Nanobody designs against archaeal diphthine synthase

Target, diphthine synthase: MLTFIGLGLYDQKDISVKGLEAIREADVVYAEFYTSRLMGATLEDMQELYGKPVKVLMREDVEQHPKDTVLSDAVDKKVVFLTGGDAMVATTHVDLRLRAKKMGIETRLIHGASIQSAVCGLTGLQNYRFGKSATIAFPYKDIISETPYDTILMNKKNGLHTLLFLDIDREKGYMTVNRGIELLLKVEERRKEGAVAGALCVGIARAGSPSPCVRAGRIEELQAFDFGGPLHIMVMPADLHFLEEEALQDLAGLKLG

Starting nanobody, numbered sequentially rather than by an antibody scheme: QVQLQESGGGLVQAGGSLRLSCAASGRTDSIANMGWFRKAPGKEREFVAAIDLFAGTTYYADSVKGRFAFSRDNAKNTVYLQMNSLKPEDTAVYYCVAAVWLGKISFKESNFQYWGQGTQVTVSS

Folding the sequences together gives this model.
């Protein structure tokens, strides 16, 4: 049996009671941290809470040869597979689940809090007013991907907000809102289509922590704002509903004027 | 499944300098934090320094701040500890340590899953 468990947003305490119960009944506990990070927990913190050792898997273990670990164990054991956030949101783990089912392995999904829903709660922006999301990637050989810019432009044309994930790279670190803004503005200088210049922007840091940072303002003003430690995420809103505007003023420091 | 190999220890006079190296091999893609602990005779192991390999942030025990400096060579999966202005109380076996990635760095020795065999540093007065 293979149980997928979402770990939530920030630390080991974000796991559901159902998730913790399933871990304690498991024969084998696997986790991956390449899709998301629990910035408020160490591996020891997790293992102390669970009362179980946690075996960390890399992307290759999960995506290329899962039969060597997760799937082989799940044939005759109770296996849990831990993922930050919600296990099926913004991951390829649905493929692993489908492969397990094709092998006759029983699967379960235990949800955790997703950053996608947390952004709505932290900002007051309505979930149904979000369009396609995009990731701002670190430049590759000095080439900046224009996909985030194009996504913002398309969403604004349709009156939709854009959720922007910020890249994580082992050598370049955790992308900040500030670096994301810099990259978007560089694309704007080249494209000049007005998708981001002078636009409203929301930066978010440490969602789910005791000290989250949520700040809204003009994109150029936020470029100098200190959001503090990781993880960061951004929103480029479209036109605001009046309640969304009030929420950004009250919850994210938006100043109209 | 990660192996850590220290080098660069030795005997040095007080006020001198040494540079320790730690090369990681095996499944090094699983490592998010590296650091150093030391064990002096008659004392418990103590934290010396650590680096978050993703953020590049370095951390130092108060007793070594300003005298020790971390650096790294990502191409060689190697970290270095430059130890300047050495004192006799710096005499210890220095252990390279590594922790599996979770995001939060910890200075407790129980949070480091991989340990080198240690290299002796002796500072004479």

Every structure and outcome here is a computed prediction, not a laboratory measurement.

Round 1. D29E, G103V and K104L together were predicted to reduce binding. In the starting design, the first template, D29 of CDR1 lay near the target's like-charged E60. In CDR3, G103 grazed target L38 and M39, and K104 rested on target G40, A41 and T42. The variant had no reliable pose, so no single swap could be blamed.

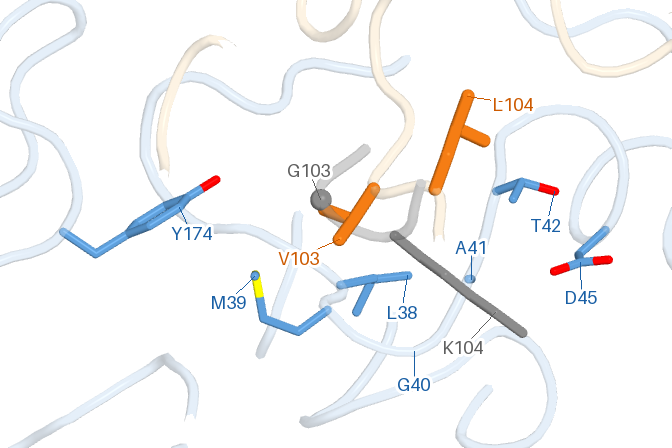
K104L and G103V overlaid on the earlier pose near target L38 to T42, with old side chains gray, new ones orange and target residues blue. The close-ups each come from a single predicted structure, whose polar contacts are dashed; the text counts only contacts that most of the models share.

Round 2. D29S rendered the modelled binder less sticky toward the target. Serine removed the negative charge near target E60, which might have been expected to help, but the binder could no longer be placed confidently. The contacts did not explain the loss.

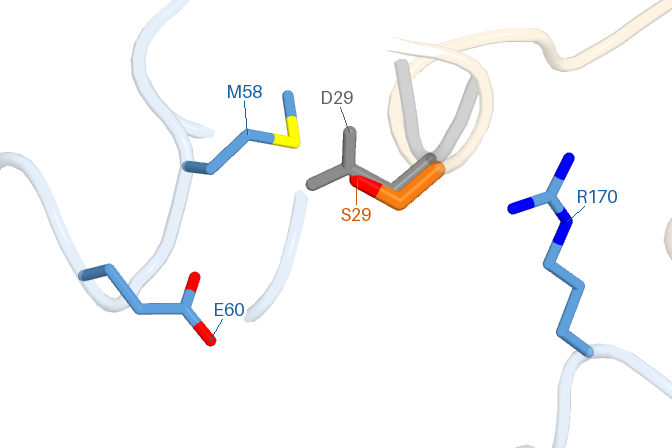
D29S overlaid on the earlier pose, beside target M58, E60 and R170.

Round 3. The sequence containing L53Q, L102I and K104Y was predicted to bind more loosely. L53 in CDR2 had only brushed target R170, and L102 in CDR3 had brushed target F33, R37 and M39. Tyrosine put a bulky ring where K104 had lain along target G40 to T42, but without a dependable pose the cause stayed open.

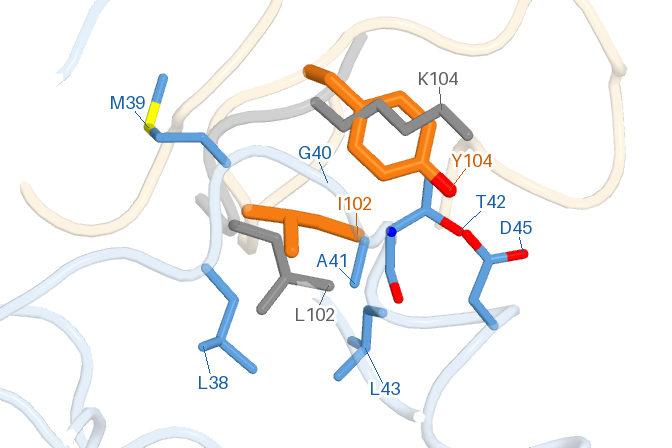
L102I and K104Y overlaid on the earlier pose, near target L38 to L43 and D45.

Round 4. The variant with D29E, W101F and L102M was predicted to enhance affinity, and became the template. In CDR3, W101 had packed against target F33, whereas the smaller F101 also reached R37, L38, T42 and L43. M102 lightly touched target A41 and T42, and E29 grazed M58 and R170, no longer close to E60. Binder G103 gained a backbone hydrogen bond with target A41, K104 a salt bridge with D45, and S110 contact with E44. CDR3 seemed better seated, though no one swap could take the credit.

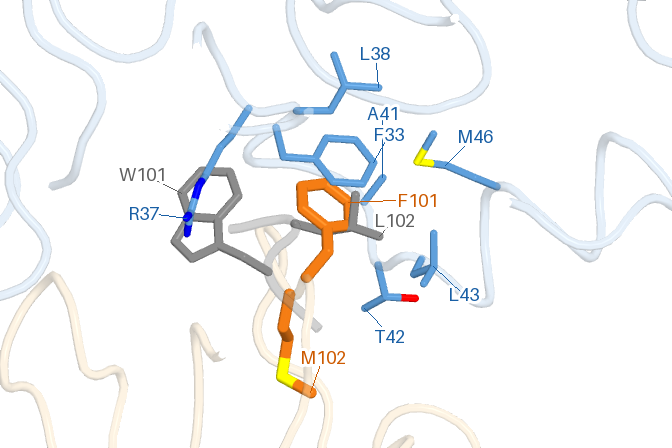
W101F and L102M among target F33, R37, L38, A41, T42, L43 and M46.

Round 5. For G103V with S110H, the predicted call was a large drop in binding. G103 had hydrogen-bonded through its backbone to target A41, and S110 had rested against target E44. No credible pose remained. Glycine allows backbone angles that branched valine resists, a possible cause that could not be separated from the histidine.

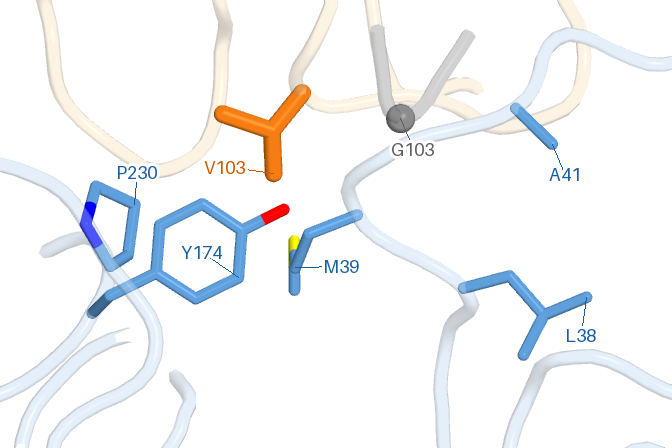
G103V near target L38, M39, A41, Y174 and P230.

Round 6. M102P made the binder stickier in the prediction, and was carried into the template. Methionine had only skimmed target A41 and T42. Proline nestled against F33, L38, A41, T42, L43 and M46 and formed a backbone hydrogen bond with L38. Its compact ring probably suited this largely nonpolar patch and stiffened CDR3 in a useful shape. The gain came despite binder S30 easing away from target M58, V100 leaving V56, and I31 losing its backbone hydrogen bond to R170.

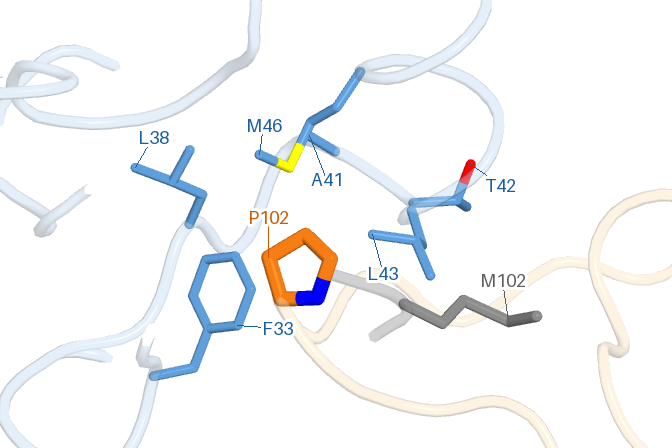
M102P among target F33, L38, A41, T42, L43 and M46, with the old binder overlaid on the new pose.

Round 7. With S30I, F54M and P102F, the binder was predicted to hold the target far more loosely. I30 in CDR1 packed on target M58, which serine had just grazed. In CDR2, F54 had covered target I168, D169, R170 and Y174, while M54 met I168, G173 and Y174. F102 kept only target F33 from proline's patch and lost the backbone bond, suggesting that the larger ring did not fit. Binder V100 regained target V56, but E29 came near the like-charged E60. Position 102 was the likeliest cause, though not isolated.

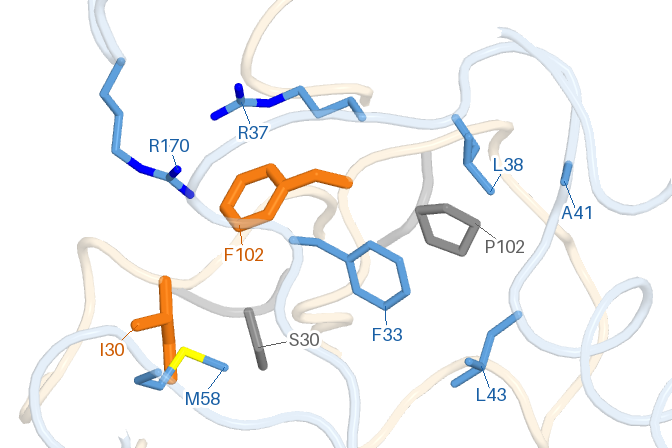
P102F and S30I with target F33, R37, L38, A41, L43, M58 and R170.

Round 8. The combination of P102N, G103Y and S110N sharply reduced predicted affinity. It replaced the well-packed proline with a polar residue and put a large ring where glycine had skimmed target L38, M39 and A41. S110 had made only faint contact with target E44. The new pose was too uncertain to read, so disruption at 102 and 103 was only a plausible explanation.

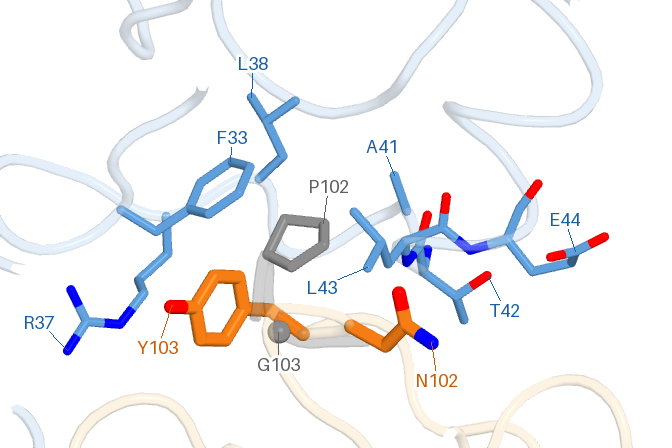
P102N and G103Y overlaid on the earlier pose, near target F33, R37, L38 and A41 to E44.

Round 9. F54M alone was predicted to do little to binding, and the template kept phenylalanine. Methionine held target R170 and Y174, exchanging I168 and D169 for G173. Binder S30 regained target M58, while A55 lost Y174 and P102 lost its backbone bond to L38. A flexible hydrophobic chain apparently served about as well as a ring here, pointing to the other swaps for round 7's loss.

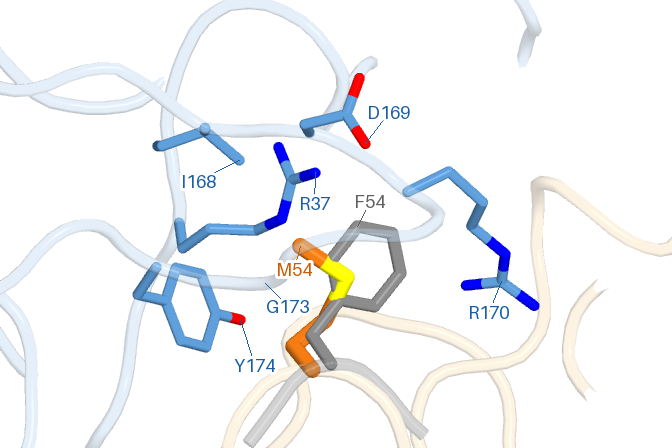
F54M against target R37, I168, D169, R170, G173 and Y174.

Round 10. S110R left the modelled binder about as sticky as before, and was not adopted. Serine had scarcely reached target E44, while arginine formed salt bridges with D45 and E48 on that acidic helix. Surface ion pairs often gain little after the cost of displacing water, which may be why complementary charges were not enough.

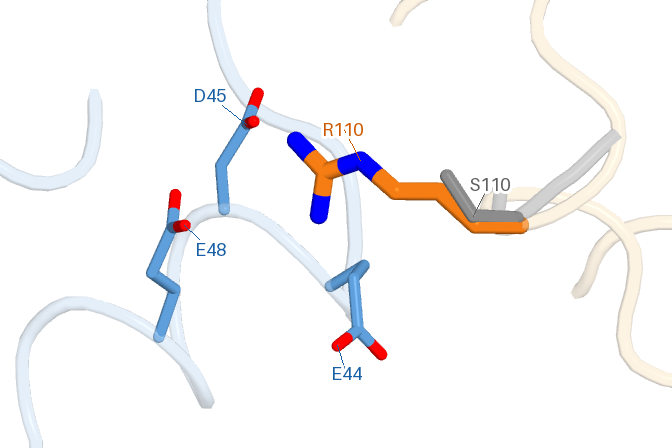
S110R beside target E44, D45 and E48.

Round 11. The sequence containing P102E was predicted to bind much more weakly. Proline's packing, which included target F33, L38, L43 and M46, gave way to no trustworthy pose. Glutamate would both loosen the loop and bring a charge into nonpolar surroundings. As the only swap, it showed directly how sensitive this position was.

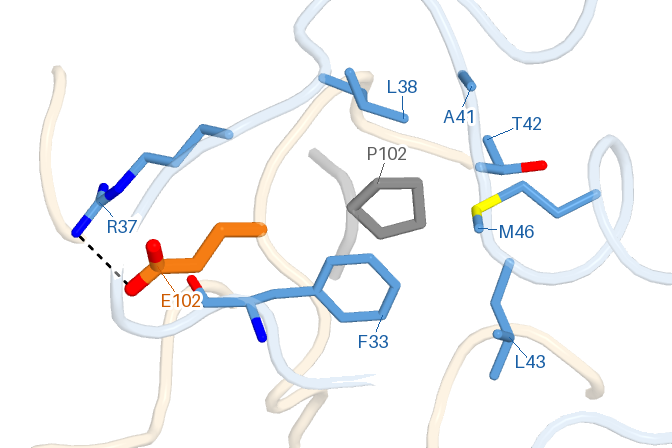
P102E among target F33, R37, L38, A41, T42, L43 and M46.

Round 12. N111M was a strongly affinity-reducing change in the model. N111 in CDR3 had both packed against target T42 and hydrogen-bonded to it, and the variant could not be positioned with confidence. The longer, nonpolar methionine is a poor hydrogen-bond partner, so the site probably needed a short polar group.

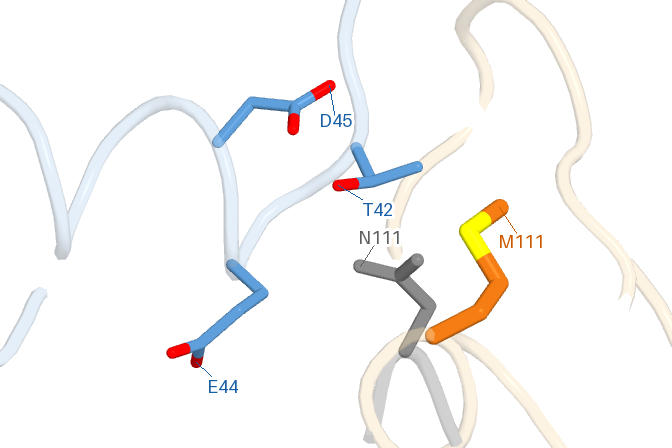
N111M overlaid on the earlier pose, beside target T42, E44 and D45.

Round 13. For S110R with N111D, the predicted call was enhanced binding, and both swaps entered the template. R110 again paired with target D45 and E48, and now also packed on E44. D111 preserved asparagine's packing and hydrogen bond with target T42, despite lying near the like-charged D45, and binder I31 recovered its bond to R170. Since S110R alone had been neutral, N111D made the difference, either itself or in partnership with the arginine, which may have offset its charge.

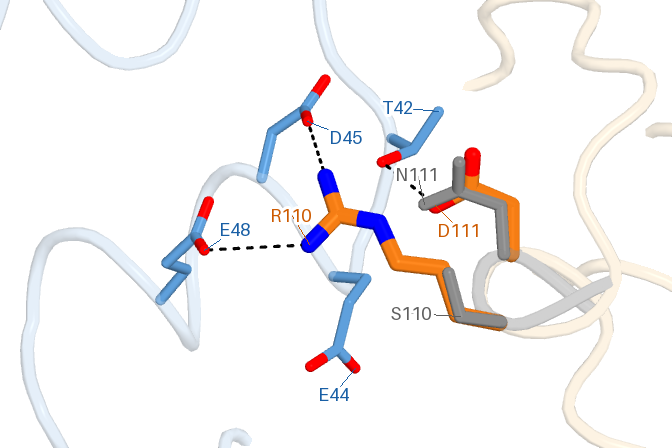
N111D and S110R beside target T42, E44, D45 and E48.

Round 14. F54M, made on the new template, left predicted stickiness essentially unchanged and was not kept. Phenylalanine had contacted target R37, I168, D169, R170 and Y174, while methionine lay on R170, G173 and Y174. The shared contacts with R170 and Y174 were perhaps the ones that mattered.

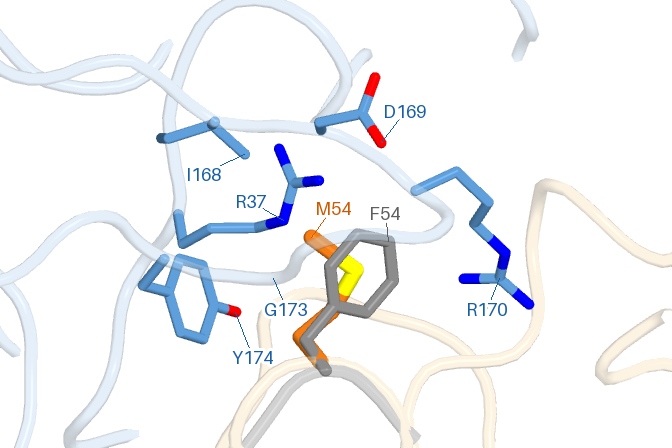
F54M with target R37, I168 to R170, G173 and Y174.

Round 15. The sequence with S30D, L53H and G103S bound far more loosely in the prediction. S30 had packed on target M58, L53 had grazed R170, and G103 had skimmed L38 and A41. No reliable pose emerged. A charge against the target's methionine, or even a small side chain at 103, could have been responsible.

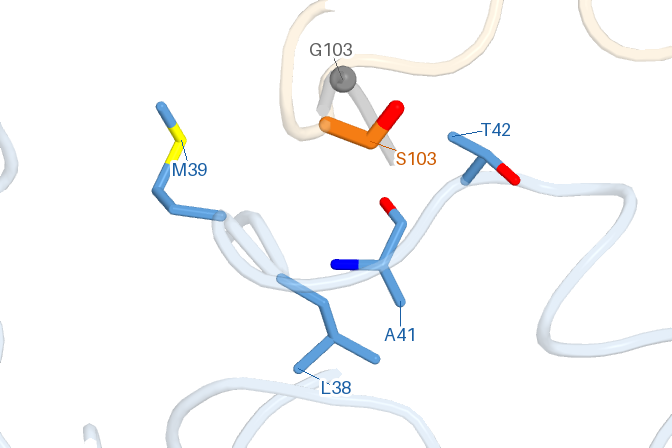
G103S near target L38, M39, A41 and T42.

Round 16. The variant with I31V, K104D and S106F greatly reduced computed affinity. I31 in CDR1 had made a backbone hydrogen bond to target R170. In CDR3, K104 had lain along target G40 to T42 with a backbone bond to A41, and S106 had lightly touched T42. Reversing the charge at 104 near target D45 was a reasonable suspect, but the swaps were not separated and the pose was unresolved.

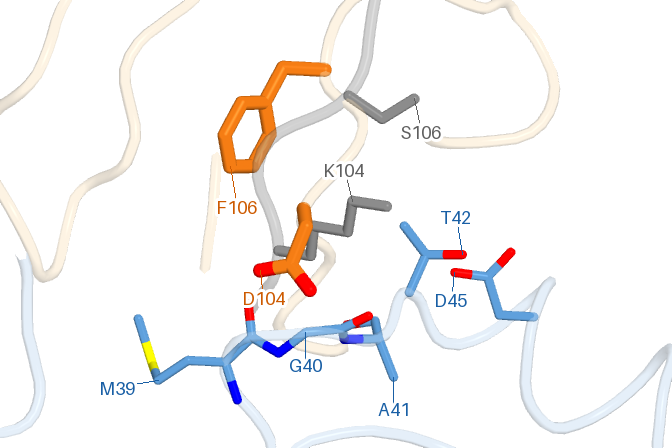
K104D and S106F overlaid on the earlier pose, near target M39 to T42 and D45.

The best design was the template from round 13, carrying D29E, W101F, L102P, S110R and N111D. It was predicted to bind far better than the start, with a confidently modelled interface.

Final sequence: QVQLQESGGGLVQAGGSLRLSCAASGRTESIANMGWFRKAPGKEREFVAAIDLFAGTTYYADSVKGRFAFSRDNAKNTVYLQMNSLKPEDTAVYYCVAAVFPGKISFKERDFQYWGQGTQVTVSS

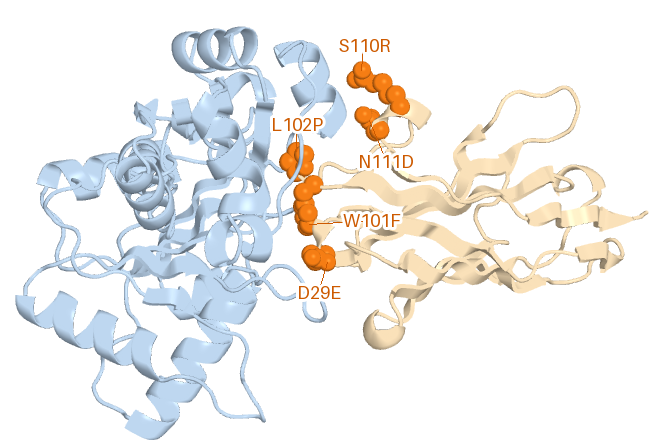
The whole final complex, with the target pale blue, the binder pale orange and side chains that differ from the start as orange spheres.

The predictions favored a CDR3 fitted closely to target F33 and the stretch from R37 to M46. Proline at binder position 102 was the clearest gain, with F101 beside it on target F33 and R37. A short polar residue at 111 hydrogen-bonded to target T42, and the best result paired D111 with R110, which reached target D45 and E48. Binder G103 and K104 looked worth keeping, as every variant that altered them lost ground, though always alongside other swaps.

Outside CDR3, the predictions accepted phenylalanine or methionine at binder position 54, against target R170 and Y174. In CDR1, R27 formed a salt bridge with target D61, R27, E29 and S30 packed on M58, and the backbones of T28 and I31 bonded to R170. The predictions argued against glutamate at 102, methionine at 111 and serine in place of D29, and less directly against bulky or polar residues at 102. They also gave no reason to expect that added salt bridges alone would improve binding.